The target is a (2Fe-2S)-binding protein from Myxococcota.

Target sequence: MPTVTIVSLVPGDGPKTAECRLGDTLFDAGAKVSAGIDTACVGKGTCGLCRVKIVAGAEHLNPFTDEERKHLGNVYHITKVRLACRCKLTGDVTIAVVRKK

Starting minibinder: SFNFDEFPGEIEYDEEEMRELREWMKEQVRKQPGKMSREEAERFFKKNFAGLPKRQAREMFEELMRLIQ

All structures and effects on binding described here were computed, and none has been tested experimentally.

The first candidate changed the binder's Glu10 to Gln and Ala50 to Glu, which the prediction suggested may make it a weaker binder than the starting design. Glu10 had formed a salt bridge with target Lys100, and Ala50 had rested against target Leu72. The variant could not be placed reliably, so neither loop change could be singled out.

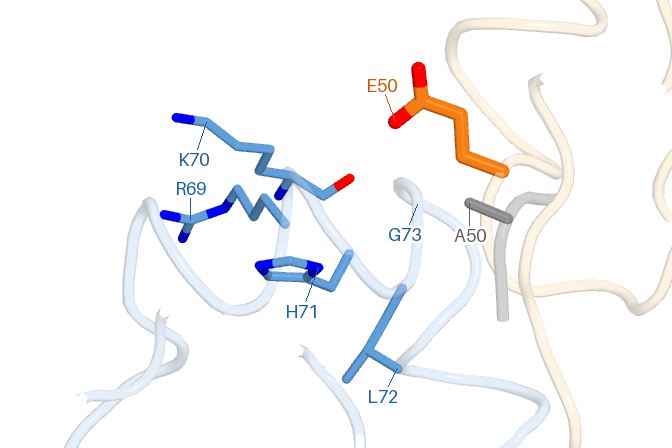
Ala50 to Glu near target His71, Leu72 and Gly73, with the old side chain gray, the new one orange and target residues blue. The close-ups each come from a single predicted structure, whose polar contacts are dashed; the description keeps to bonds found in a majority of the models.

With Glu17 to Leu and Lys47 to Glu, predicted binding stayed about level. In the first helix, Leu17 traded a salt bridge with target Lys53 for packing against target Thr79, while position 47 kept its backbone hydrogen bond to target Asn74. New hydrogen bonds elsewhere may have offset lost loop packing. The starting design remained the current lead.

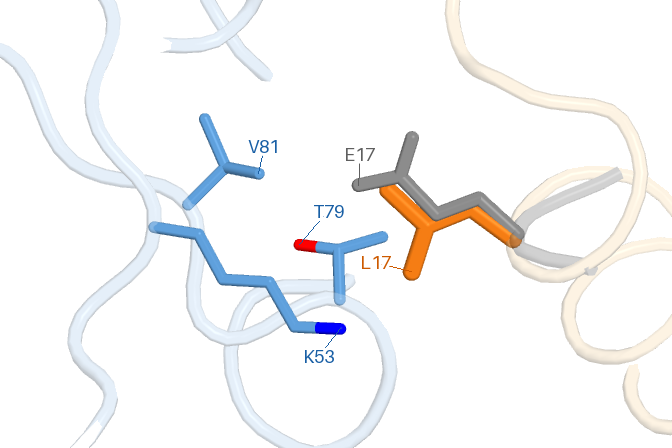
Glu17 to Leu near target Lys53 and Thr79, with the old binder laid onto the new pose.

Next came Gly9 to Phe and Tyr13 to Phe, which diminished modeled binding. Phe9 reached target Arg51 and Val81, and Phe13 added target Lys53 to the tyrosine's partners. However, binder Ile11 lost target Arg51 and Val52, so the added bulk may have displaced the loop.

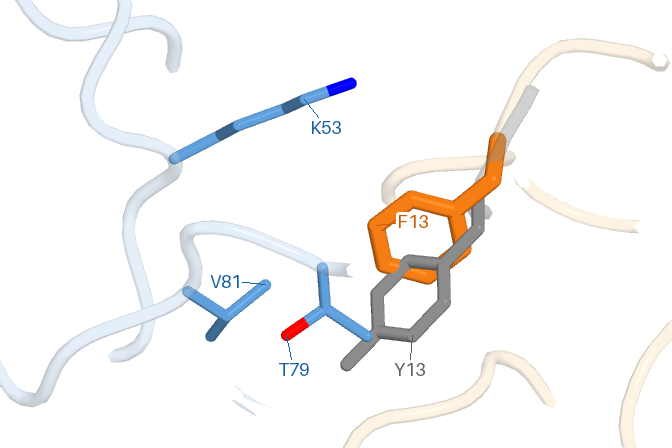
Tyr13 to Phe beside target Lys53, Thr79 and Val81.

The model indicated that Ala50 to Trp alone greatly weakened the interface. No dependable pose emerged, suggesting that an indole could not fit where the methyl group had met target Leu72.

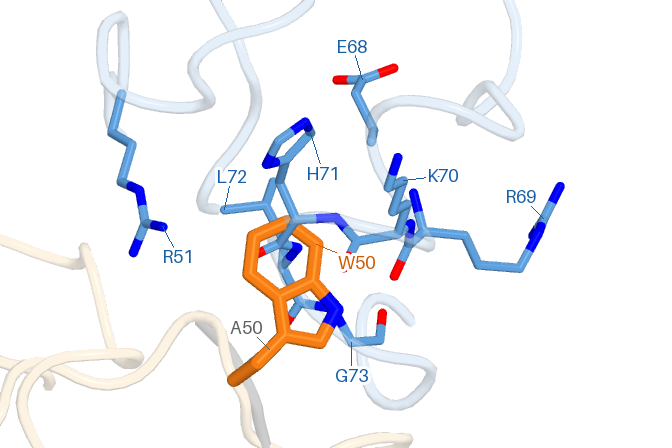
Ala50 to Trp near target His71 and Leu72, with the variant laid onto the earlier design's pose.

For the candidate with Trp24 to Tyr and Lys47 to Ser, predicted affinity increased. Tyr24 covered target Val75, His77 and Ile78 as the tryptophan had, and Ser47 kept the backbone bond to target Asn74. Binder Ile11 gained target Val81 and binder Phe49 gained target Val75, although Ala50 eased away from target Leu72. The smaller side chains perhaps let the binder settle differently. This became the current lead.

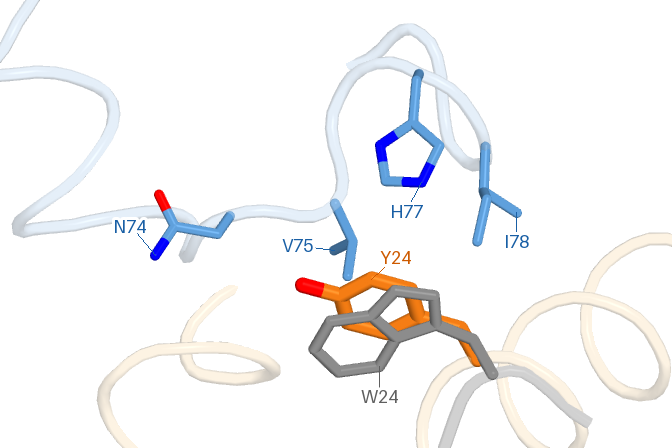
Trp24 to Tyr against target Val75, His77 and Ile78.

Ile11 to Glu with Ala50 to Asn was predicted to reduce affinity sharply relative to the current lead, and gave no reliable pose. Ile11 had nestled among target Leu9, Arg51, Val52 and Val81, a largely nonpolar patch likely to disfavor a carboxylate, though the larger residue at 50 could also have been responsible.

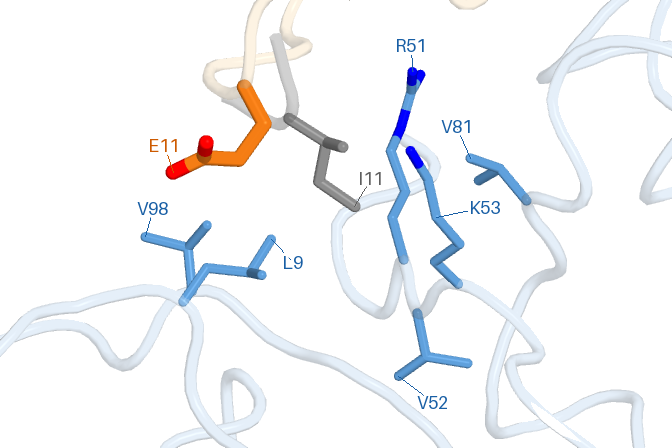
Ile11 to Glu among target Leu9, Arg51, Val52 and Val81.

Glu17 to Asp with Ala50 to Arg looked likely, in the model, to make the binder far less potent. Asp17 kept the salt bridge to target Lys53, and Arg50, like the alanine, only grazed target Arg51 and Lys70 through Gly73. These contacts did not explain the drop.

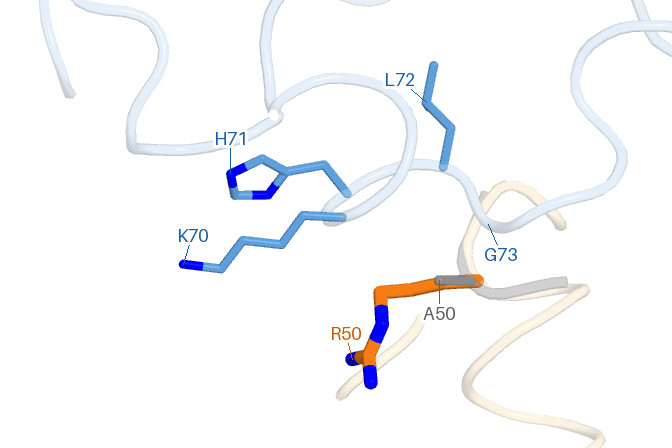
Ala50 to Arg beside target Lys70, His71, Leu72 and Gly73.

With Glu10 to Gln and Gly51 to Glu, computed binding went up. Gln10 gave up the salt bridge to target Lys100. Binder Glu51 kept the glycine's backbone bonds to target Arg51 and Leu72, while its side chain lay against target Leu72, Val75 and Thr79 and hydrogen-bonded to the threonine. Binder Ala50 also gained a backbone bond to target Leu72. Filling the space beside the glycine plausibly outweighed the lost charge pair, and this became the current lead.

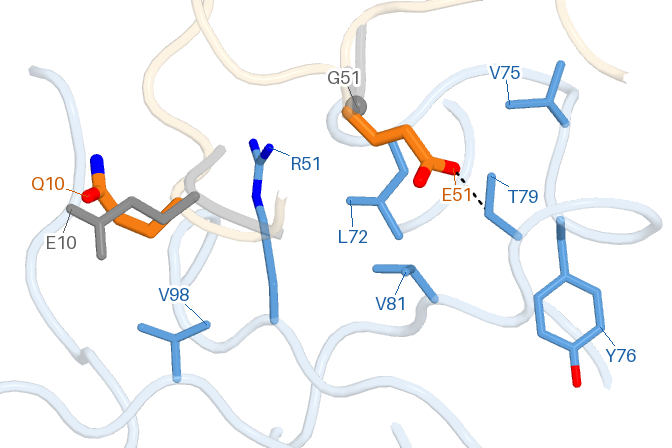
Gly51 to Glu and Glu10 to Gln, with target Leu72, Val75, Thr79 and Val98.

Ser47 to Thr and Ala50 to Glu were then examined, and predicted binding was greatly diminished, with no trustworthy pose. Ser47 had only brushed the target, whereas Ala50 had sat tightly against target Leu72. Crowding at 50 would fit the earlier results, but the threonine was not cleared.

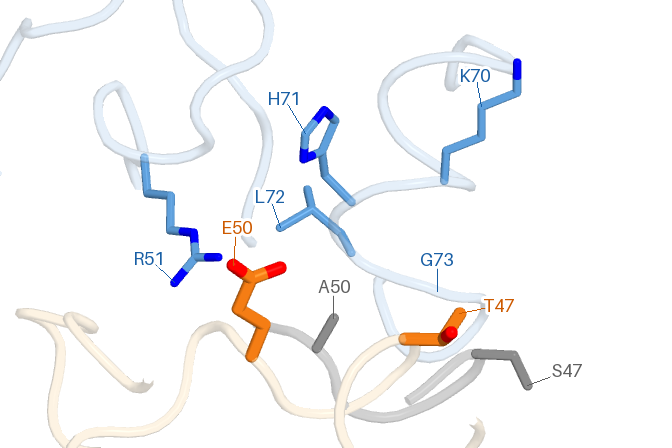
Ala50 to Glu and Ser47 to Thr near target His71, Leu72 and Gly73.

According to the model, Ser47 to Thr with Asn48 to Gly severely weakened the interface, again leaving the pose uncertain. Asn48 had made a backbone bond to target Asn74. Both a flexible glycine and a branched threonine could have unsettled this end of the second helix.

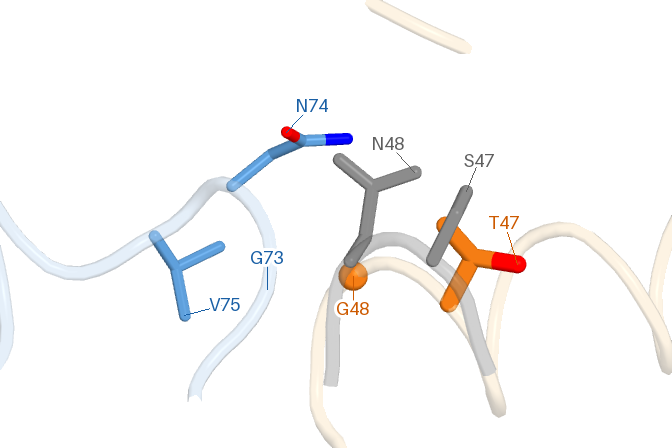
Asn48 to Gly and Ser47 to Thr beside target Gly73, Asn74 and Val75.

The expected affinity of the candidate with Gln10 to Glu and Glu51 to Asn fell steeply. The salt bridge to target Lys100 returned, but the shorter Asn51 lost target Val75 and the backbone bond to target Arg51, and binder Ala50 lost its backbone bond to target Leu72. The charge pair apparently could not compensate.

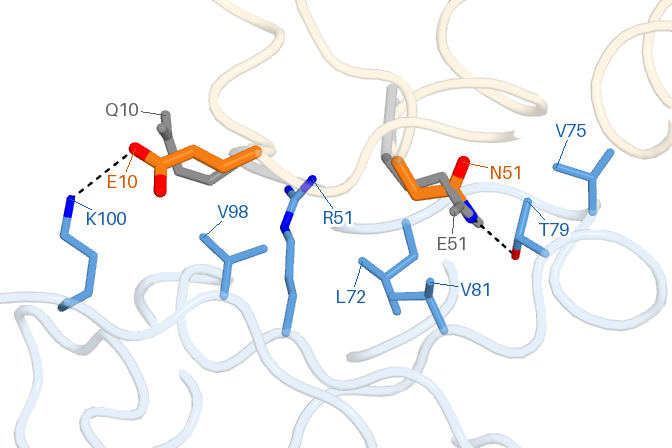
Glu51 to Asn and Gln10 to Glu, with target Leu72, Thr79 and Lys100.

Compared with the current lead, Glu20 to Met plus Glu51 to Asp was predicted to lower affinity greatly. Met20 still lay on target Ile78, but Asp51 touched only target Arg51, losing the glutamate's hydrogen bonds and its other packing. A short side chain probably brought its charge too close to nonpolar surface.

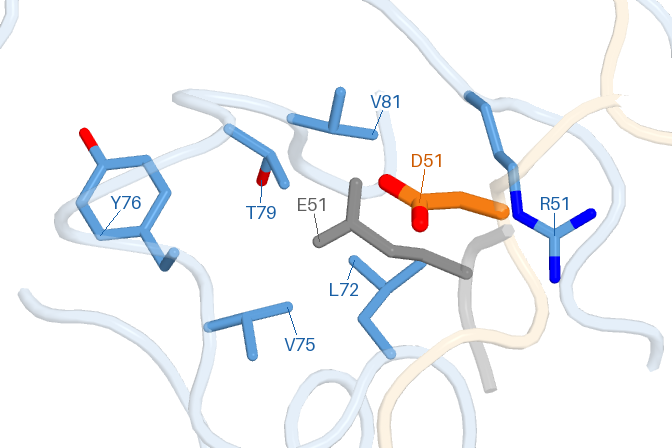
Glu51 to Asp near target Arg51, Leu72, Val75 and Thr79.

Glu51 to Val, on its own, promised a more potent binder in the prediction. Valine gave up the hydrogen bond to target Thr79 but kept the backbone bond to target Leu72 and packed between target Leu72 and Val81. Binder Ala50 took over the backbone bond to target Arg51, and binder Tyr13 reached target Lys53. A compact hydrophobic group seemed to suit this site better, and the candidate became the current lead.

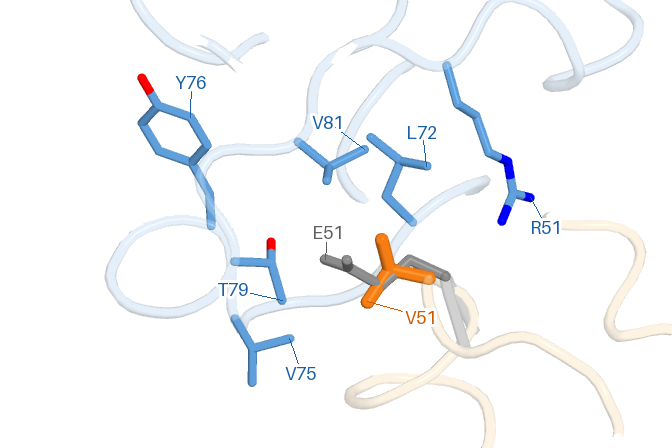
Glu51 to Val among target Leu72, Thr79 and Val81.

When Tyr24 to Trp and Ser47 to Lys restored those starting residues, modeled binding went down. Trp24 added contact with target Asn74, but the backbone bond from position 47 slid from that residue to target Gly73. Binder Ile11 lost target Val52 and Val81, again suggesting that this pair influenced how the distant loop sat.

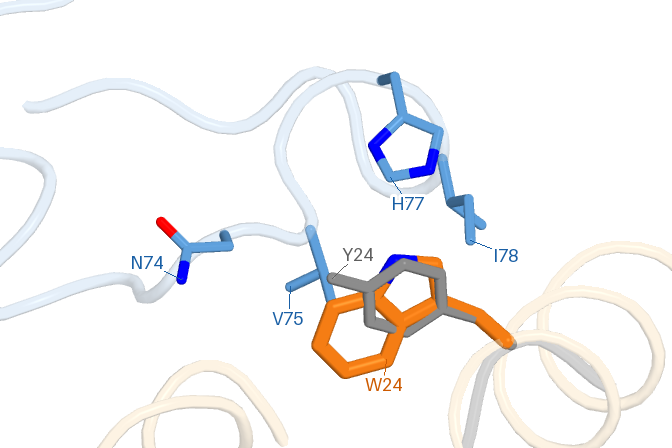
Tyr24 to Trp beside target Asn74, Val75, His77 and Ile78.

Glu20 to Asp and Leu21 to Phe were examined together, and computed binding was much diminished. Asp20 still met target Ile78, and Phe21 kept target Val75, Ile78 and Thr79. The contacts offered no explanation, though a rigid ring may have fitted less comfortably than leucine.

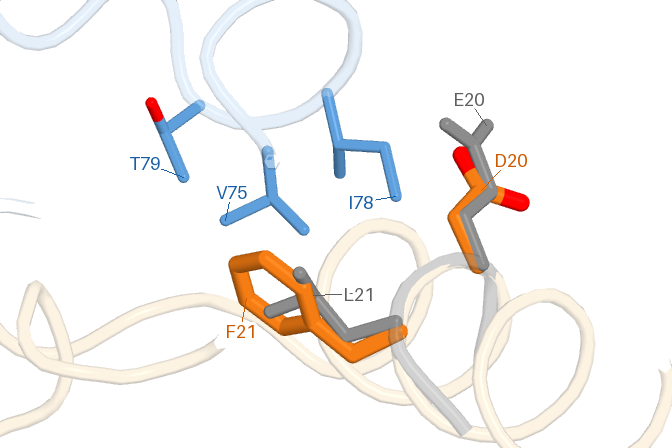
Leu21 to Phe and Glu20 to Asp against target Val75, Ile78 and Thr79.

The model had Val51 to Asn weakening the interface drastically, with no credible pose. As the only change, it pointed to a short polar amide being a poor substitute for valine between target Leu72 and Val81.

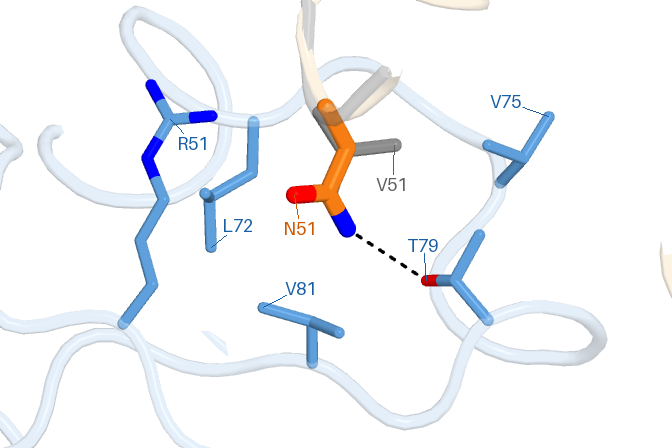
Val51 to Asn near target Leu72 and Val81.

For Ile11 to Trp with Val51 to Ile, predicted affinity decreased greatly and the binder could not be positioned reliably. Both original residues had touched target Val81, so enlarging them together may have overfilled that region. Isoleucine at 51 was never tried alone.

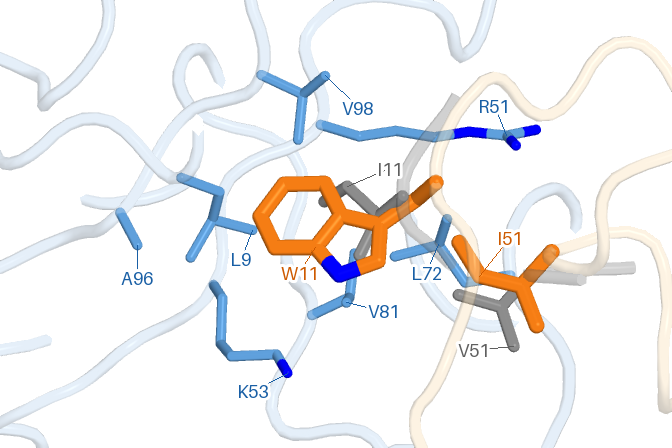
Ile11 to Trp and Val51 to Ile around target Leu9, Leu72 and Val81.

The best design overall carried Glu10 to Gln, Trp24 to Tyr, Lys47 to Ser and Gly51 to Val. It was predicted to bind far better than the starting design, with a confidently modeled interface.

Final sequence: SFNFDEFPGQIEYDEEEMRELREYMKEQVRKQPGKMSREEAERFFKSNFAVLPKRQAREMFEELMRLIQ

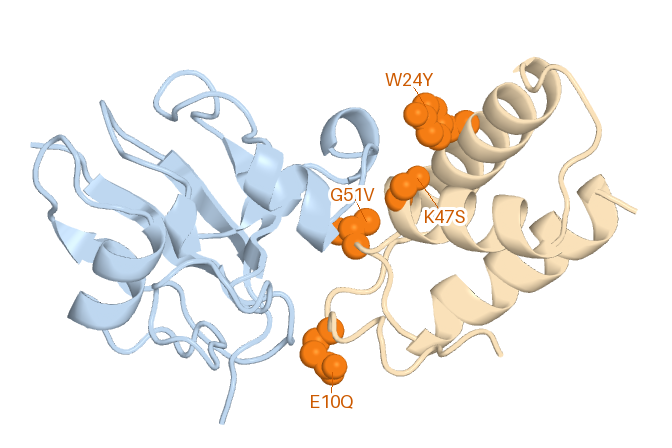
The final complex, with the target pale blue, the binder pale orange and side chains differing from the start as orange spheres.

Overall, the predictions favored snug, modestly sized side chains that preserved backbone pairing between binder residues 47 to 51 and target Arg51, Leu72 and Asn74. They preferred alanine at binder position 50 and valine at 51, against target Leu72 and Val81. Glutamate was workable at 51, but candidates with asparagine or aspartate there fared badly, as did all those with a larger residue at 50.

The favored binder also kept hydrophobic Ile11 on the patch around target Leu9 and Val52, aromatic Tyr13 on target Thr79 and Val81, and Leu21 and Tyr24 over target Val75 and Ile78, with Ser47 and Asn48 ending the second helix. That evidence was less direct, since these positions were only changed in pairs. The salt bridges to target Lys53 and Lys100 appeared negotiable, whereas added bulk or charge at binder positions 11 and 50 looked best avoided.